Reading a minibinder's interface with a ferritin-like protein

The target is a ferritin-like domain-containing protein from a Deltaproteobacteria bacterium: MLLTREEITLHFGAPRFSIAHERDVVLRALSHLFYGEVGAVKIGQWVTKAPDLEGMLEIVKQTRDETRHAGIFRRLLQRYDAAPDAALISDLDQLHGVISHTWEEMLFESMVVGEGLALVLLYLYHDVIADPPIRRGLRRVIRDEESHVDYGERKIMEYLARQPALRERLLTLQEALIRRYSSVVTDVTPADALEEMIAGFPMAAIQMHLTRLQRMGLL

The starting binder has 88 residues: KRRKRAKKVREVIEQFFKNFKEIVRKLMERVEGSKSTDPAKKKKILRRLRKALKDIDRREDREEEEFDKGKDRDMRDDDDDDDDRDDD

The site is mostly helical. It includes charged target residues such as E168, E175 and E195, nonpolar ones such as I178, P202, I206 and L210, and a loop around P190. The binder meets it with two helices. All structures and binding effects described here are computed, not measured. Each round tests a substitution on the running best, initially the starting binder.

1. Would the I13A variant bind the target less well than the running best? Prediction: Yes, less well. In the binder's first helix, I13 only grazes target L219, and the alanine variant cannot be placed on the target with confidence. So marginal a contact hardly explains the loss, though isoleucine may also support the binder's own packing. I13 stays.

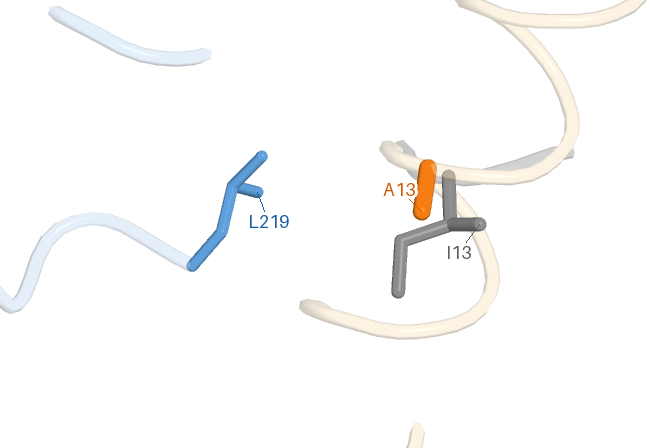
I13A beside target L219, with the old side chain in gray, the new one in orange and the target in blue. In every panel, a dashed line is a polar contact in that particular model; the discussion ignores those that don't recur across predictions.

2. What consequence does A52F have for binding to the target? Prediction: Binding becomes weaker. A52, in the binder's second helix, just brushes target A199. The model finds no reliable binding arrangement for the variant, so it is only an inference that the large ring fits poorly here. Alanine is kept.

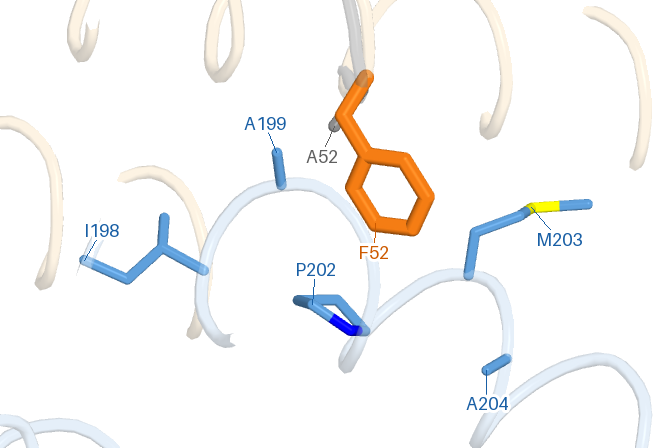
A52F, overlaid on the earlier design's pose, with target I198, A199, P202, M203 and A204.

3. What's K8R likely to do to binding? Prediction: Likely enhance it. The first-helix lysine scarcely reaches target E168. Arginine rests against E168, forms salt bridges with E168 and E175, and hydrogen-bonds to T172, while binder F16 gains contact with target I178. The charge is unchanged, so the benefit probably comes from arginine's reach and its broad guanidinium group, which can serve several partners. K8R joins the running best.

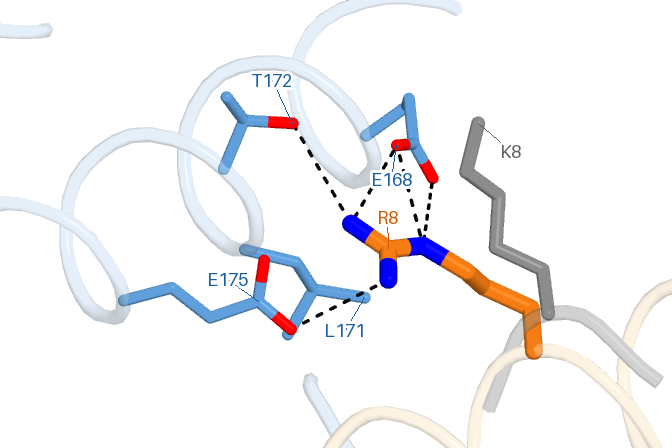
K8R with target E168, L171, T172 and E175.

4. Would the L49Y variant bind less well than the running best? Prediction: No, it would bind much better. In the second helix, L49 lies against target A199. Tyrosine keeps that contact, packs against E195 and hydrogen-bonds to its backbone, suggesting that the spot suits a ring with a polar tip. The first helix adjusts too: binder I23 and K26 meet target V185, and K26 bonds to the S182 backbone, although the F16–I178 and K26–T186 contacts lapse. L49Y is carried forward.

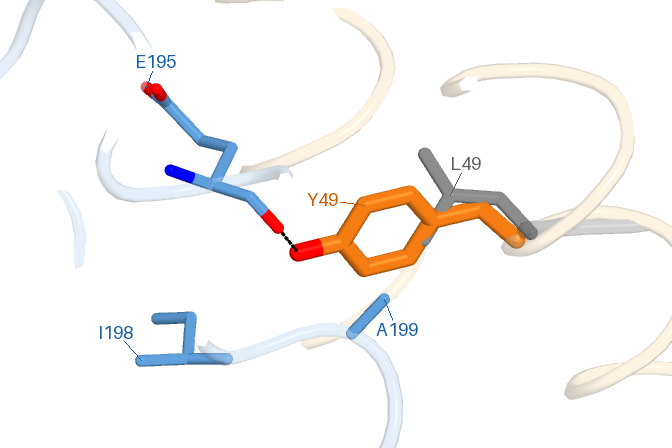
L49Y with target E195, I198 and A199.

5. What consequence does A52F have now that R8 and Y49 are in place? Prediction: Binding becomes much weaker. Where alanine skims target A199, phenylalanine packs against M203. However, binder V24 loses target P202, K26 slips from V185 to T186, and R30 loses its hydrogen bond to the P190 backbone. The added bulk seems to disturb the fit elsewhere, and A52 remains.

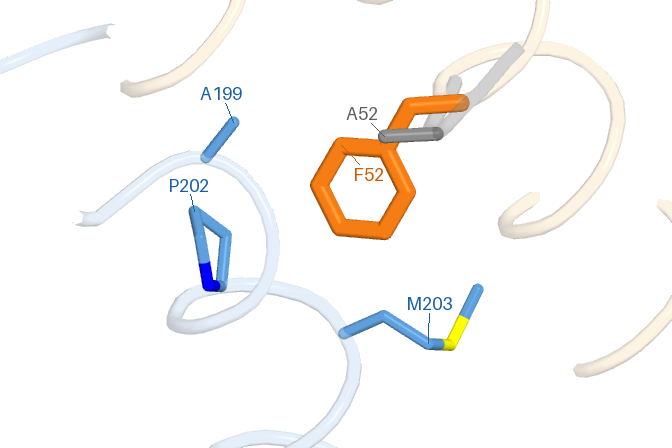
A52F with target A199, P202 and M203.

6. What's R30L likely to do to binding? Prediction: Likely diminish it greatly. Near the end of the first helix, R30 hydrogen-bonds to the backbone of target T186, T189 and P190, packs against T186, T189 and A191, and forms a salt bridge with E195. Leucine offers only packing, on T189, A191 and L194. Binder K41 switches its salt bridge from target E196 to E195, and binder K44 takes up E196, but this apparently cannot replace arginine's network. R30 is retained.

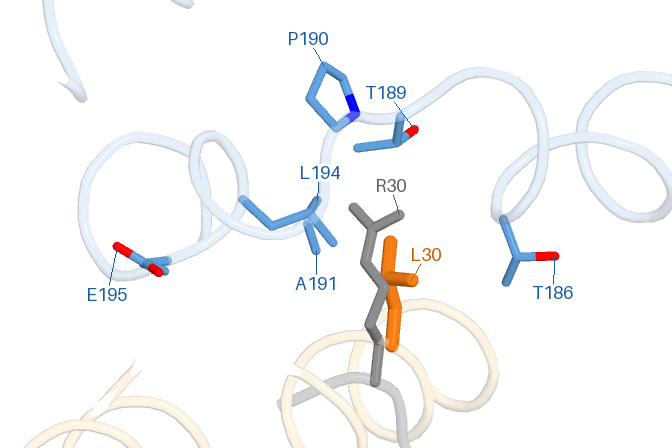
R30L with target T186, T189, P190, A191, L194 and E195.

7. Would the R30Y variant bind less well than the running best? Prediction: Yes, far less well. Tyrosine leans on target T189 and E195 but makes neither the backbone hydrogen bonds nor the salt bridge. Together with leucine's result, this suggests that the loop calls for a positive side chain with several hydrogen-bond donors, beyond mere bulk. Arginine stays.

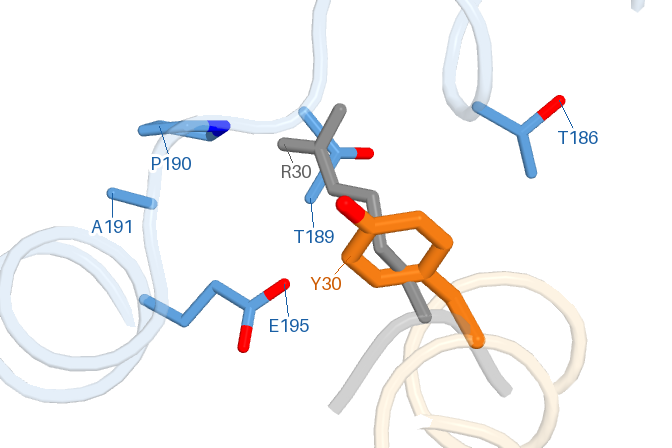
R30Y with target T186, T189, P190, A191 and E195.

8. What consequence does K26E have for binding? Prediction: Binding becomes much weaker. K26, in the first helix, hydrogen-bonds to the backbone of target S182 and lies against V185. Glutamate touches T186 instead; binder I23 and L27 also lose V185, and R30 loses its bond to P190. Glutamate is shorter and cannot donate to a backbone carbonyl, which plausibly loosens this whole stretch. K26 is kept.

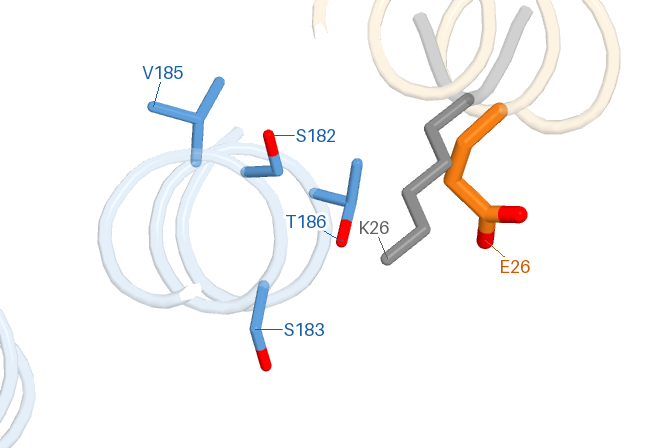
K26E with target S182, S183, V185 and T186.

9. What's F17S likely to do to binding? Prediction: Likely diminish it sharply. Midway along the first helix, F17 covers target I206 and L210. Serine makes no lasting target contact, and binder E63 also stops packing against L210. A small polar side chain presumably leaves this hydrophobic patch poorly covered. The running best is unchanged.

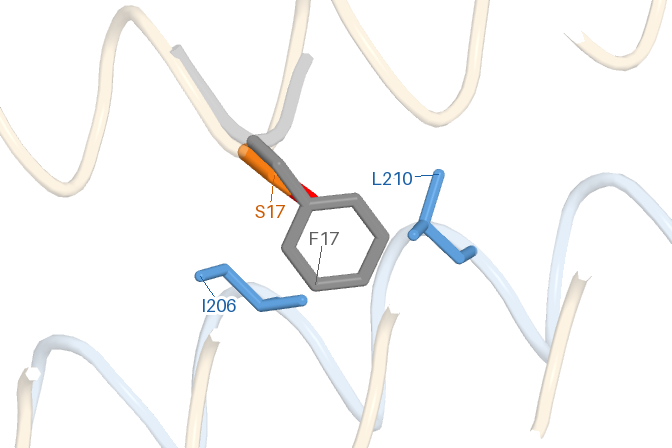
F17S with target I206 and L210.

10. Would the F17H variant bind less well than the running best? Prediction: Yes, much less well. Histidine keeps target I206 but not L210, and binder E63 loses both its L210 contact and its hydrogen bond to Q214. A ring alone seems insufficient: histidine, like serine, is smaller and more polar than phenylalanine. F17 remains.

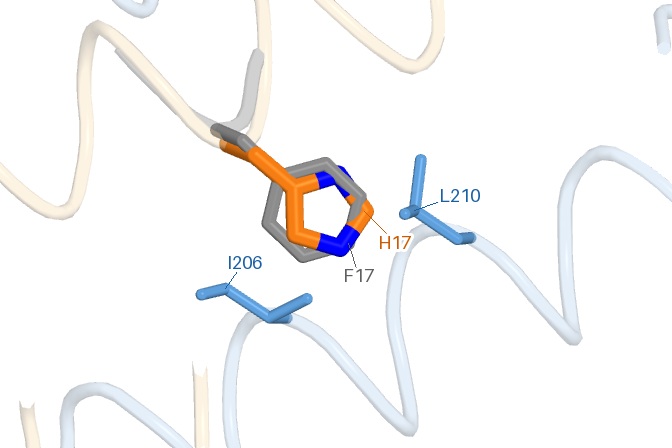
F17H with target I206 and L210.

11. What consequence does Y49E have for binding? Prediction: Binding becomes far weaker. Glutamate gives up tyrosine's backbone hydrogen bond and its packing on target E195 and A199, and only grazes L194. Binder R30 loses contacts with target P190 and A191, and K41 loses its salt bridge to E196. Besides lacking the ring, glutamate brings negative charge near an acidic stretch, which probably adds to the cost. Y49 stays.

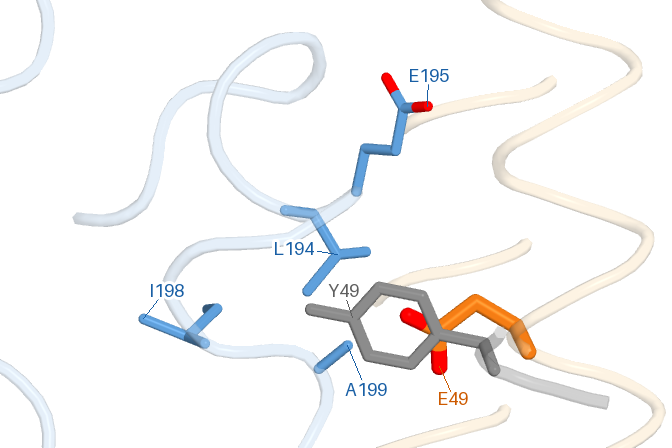
Y49E with target L194, E195, I198 and A199.

12. What's Q15M likely to do to binding? Prediction: Likely little or nothing. At this first-helix position, glutamine and methionine both only brush target E175 and R179, so exchanging an amide for a nonpolar group seems to matter little. Binder R30 loses its bond to target P190 here too, suggesting that this loss alone does not explain the setbacks in earlier rounds. Q15 is kept.

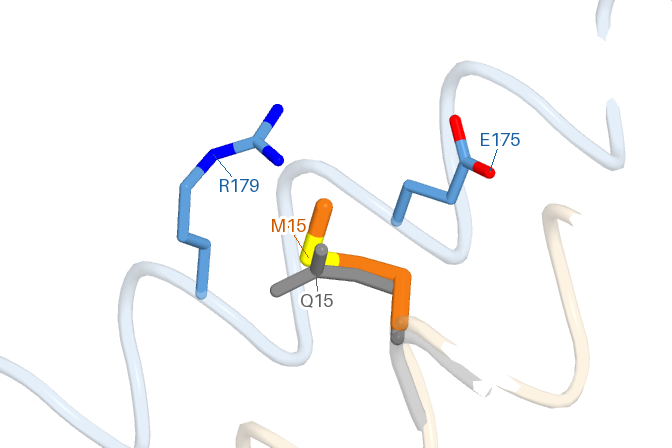
Q15M with target E175 and R179.

13. Would the F16L variant bind less well than the running best? Prediction: No, it would bind better. In the first helix, F16 packs against target I206, H209 and L210. Leucine keeps H209 and meets I178 instead of the other two, while binder I56 moves from target I206 to P202. The contacts do not clearly explain the gain, but a smaller hydrophobic side chain may let the helices settle more comfortably. F16L enters the running best.

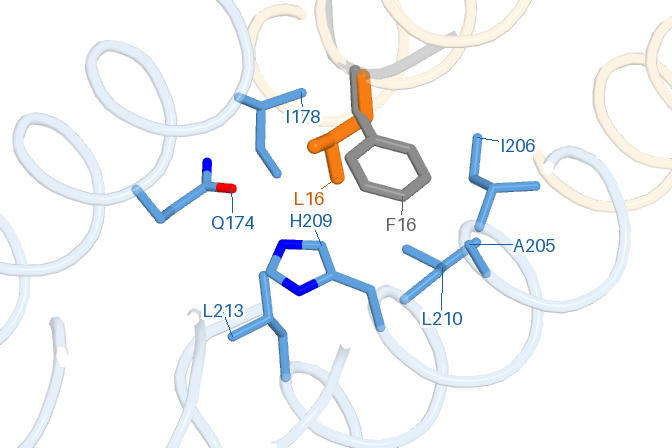
F16L with target Q174, I178, A205, I206, H209, L210 and L213.

14. What consequence does V9I have for binding? Prediction: Essentially none; binding is about the same. Early in the first helix, V9 rests on target L219. Isoleucine preserves that contact and also reaches R167, but the extra carbon evidently adds little at this end of the site. Valine stays.

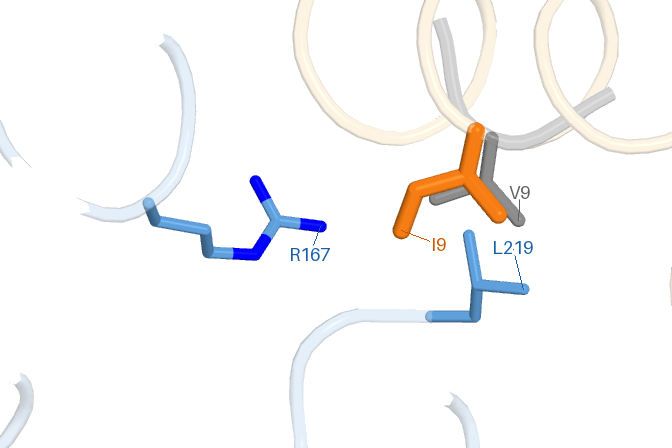
V9I with target R167 and L219.

15. What's F20L likely to do to binding? Prediction: Likely diminish it greatly. From the first helix, F20 spans target I178, P202, A205 and I206. Leucine keeps P202 and I206 and adds M203, but loses I178 and A205. Binder L16 and R8 gain some packing, yet F17 loses I206, V24 loses P202, and K26 loses its bond to S182. Unlike position 16, this spot seems to need the full ring to bridge two target helices. F20 is retained.

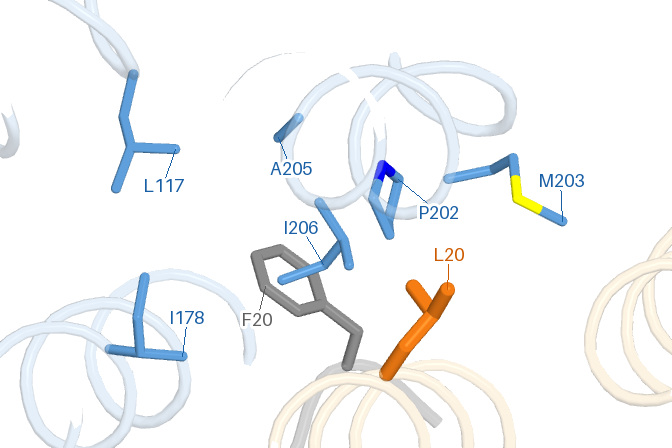
F20L with target L117, I178, P202, M203, A205 and I206.

16. Would the A52F variant bind less well than the running best, which now carries L16? Prediction: Yes, far less well. Phenylalanine trades alanine's light touch on target A199 for packing on P202 and M203, but binder I56 loses P202 and Y49 no longer packs against E195. In every background tried, the ring is predicted to hurt, probably because it crowds a close-fitting spot. A52 stays.

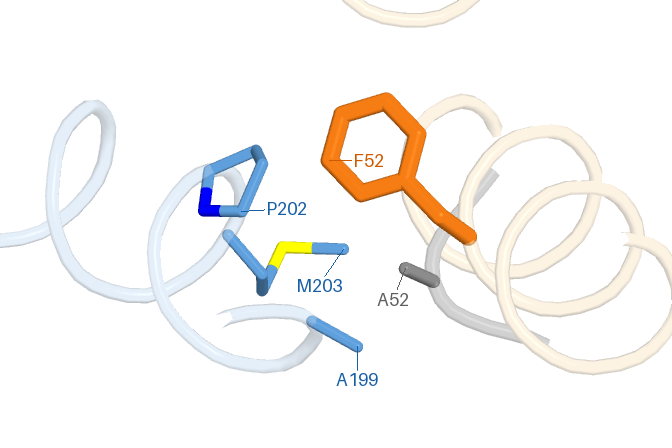
A52F with target A199, P202 and M203.

The best design overall carries K8R, F16L and L49Y. It is predicted to bind far better than the starting binder, with a confidently modelled interface. Its sequence is: KRRKRAKRVREVIEQLFKNFKEIVRKLMERVEGSKSTDPAKKKKILRRYRKALKDIDRREDREEEEFDKGKDRDMRDDDDDDDDRDDD

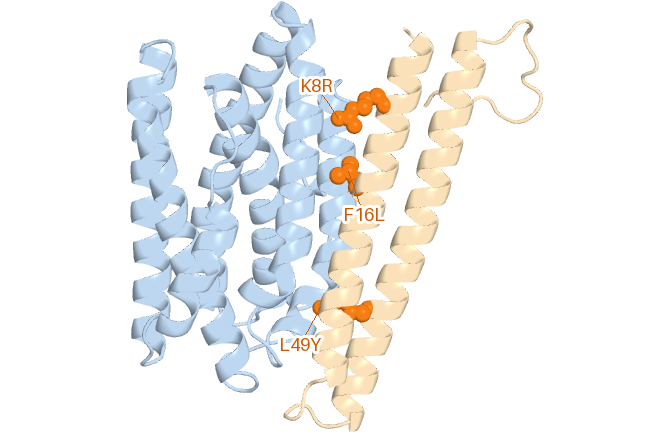
The final complex, with the target in pale blue, the binder in pale orange and the side chains that differ from the start as orange spheres.

For this target, the predictions favor a hydrophobic center flanked by polar anchors. In the center, binder F17 covers target I206 and L210, F20 spans I178, P202, A205 and I206, and leucine suits position 16 better than phenylalanine. On one flank, binder R8 engages target E168, T172 and E175. On the other, binder K26, R30 and Y49 hydrogen-bond to the target backbone from S182 to E195, with R30 also pairing with E195's charge.

The predictions argue against small or polar residues at binder position 17, shrinking I13 or F20, replacing R30 with an uncharged side chain, placing glutamate at 26 or 49, and putting a bulky ring at 52. Positions 9 and 15 tolerate the substitutions tried, with no predicted gain. A new contact appears most useful when it leaves the surrounding anchors in place.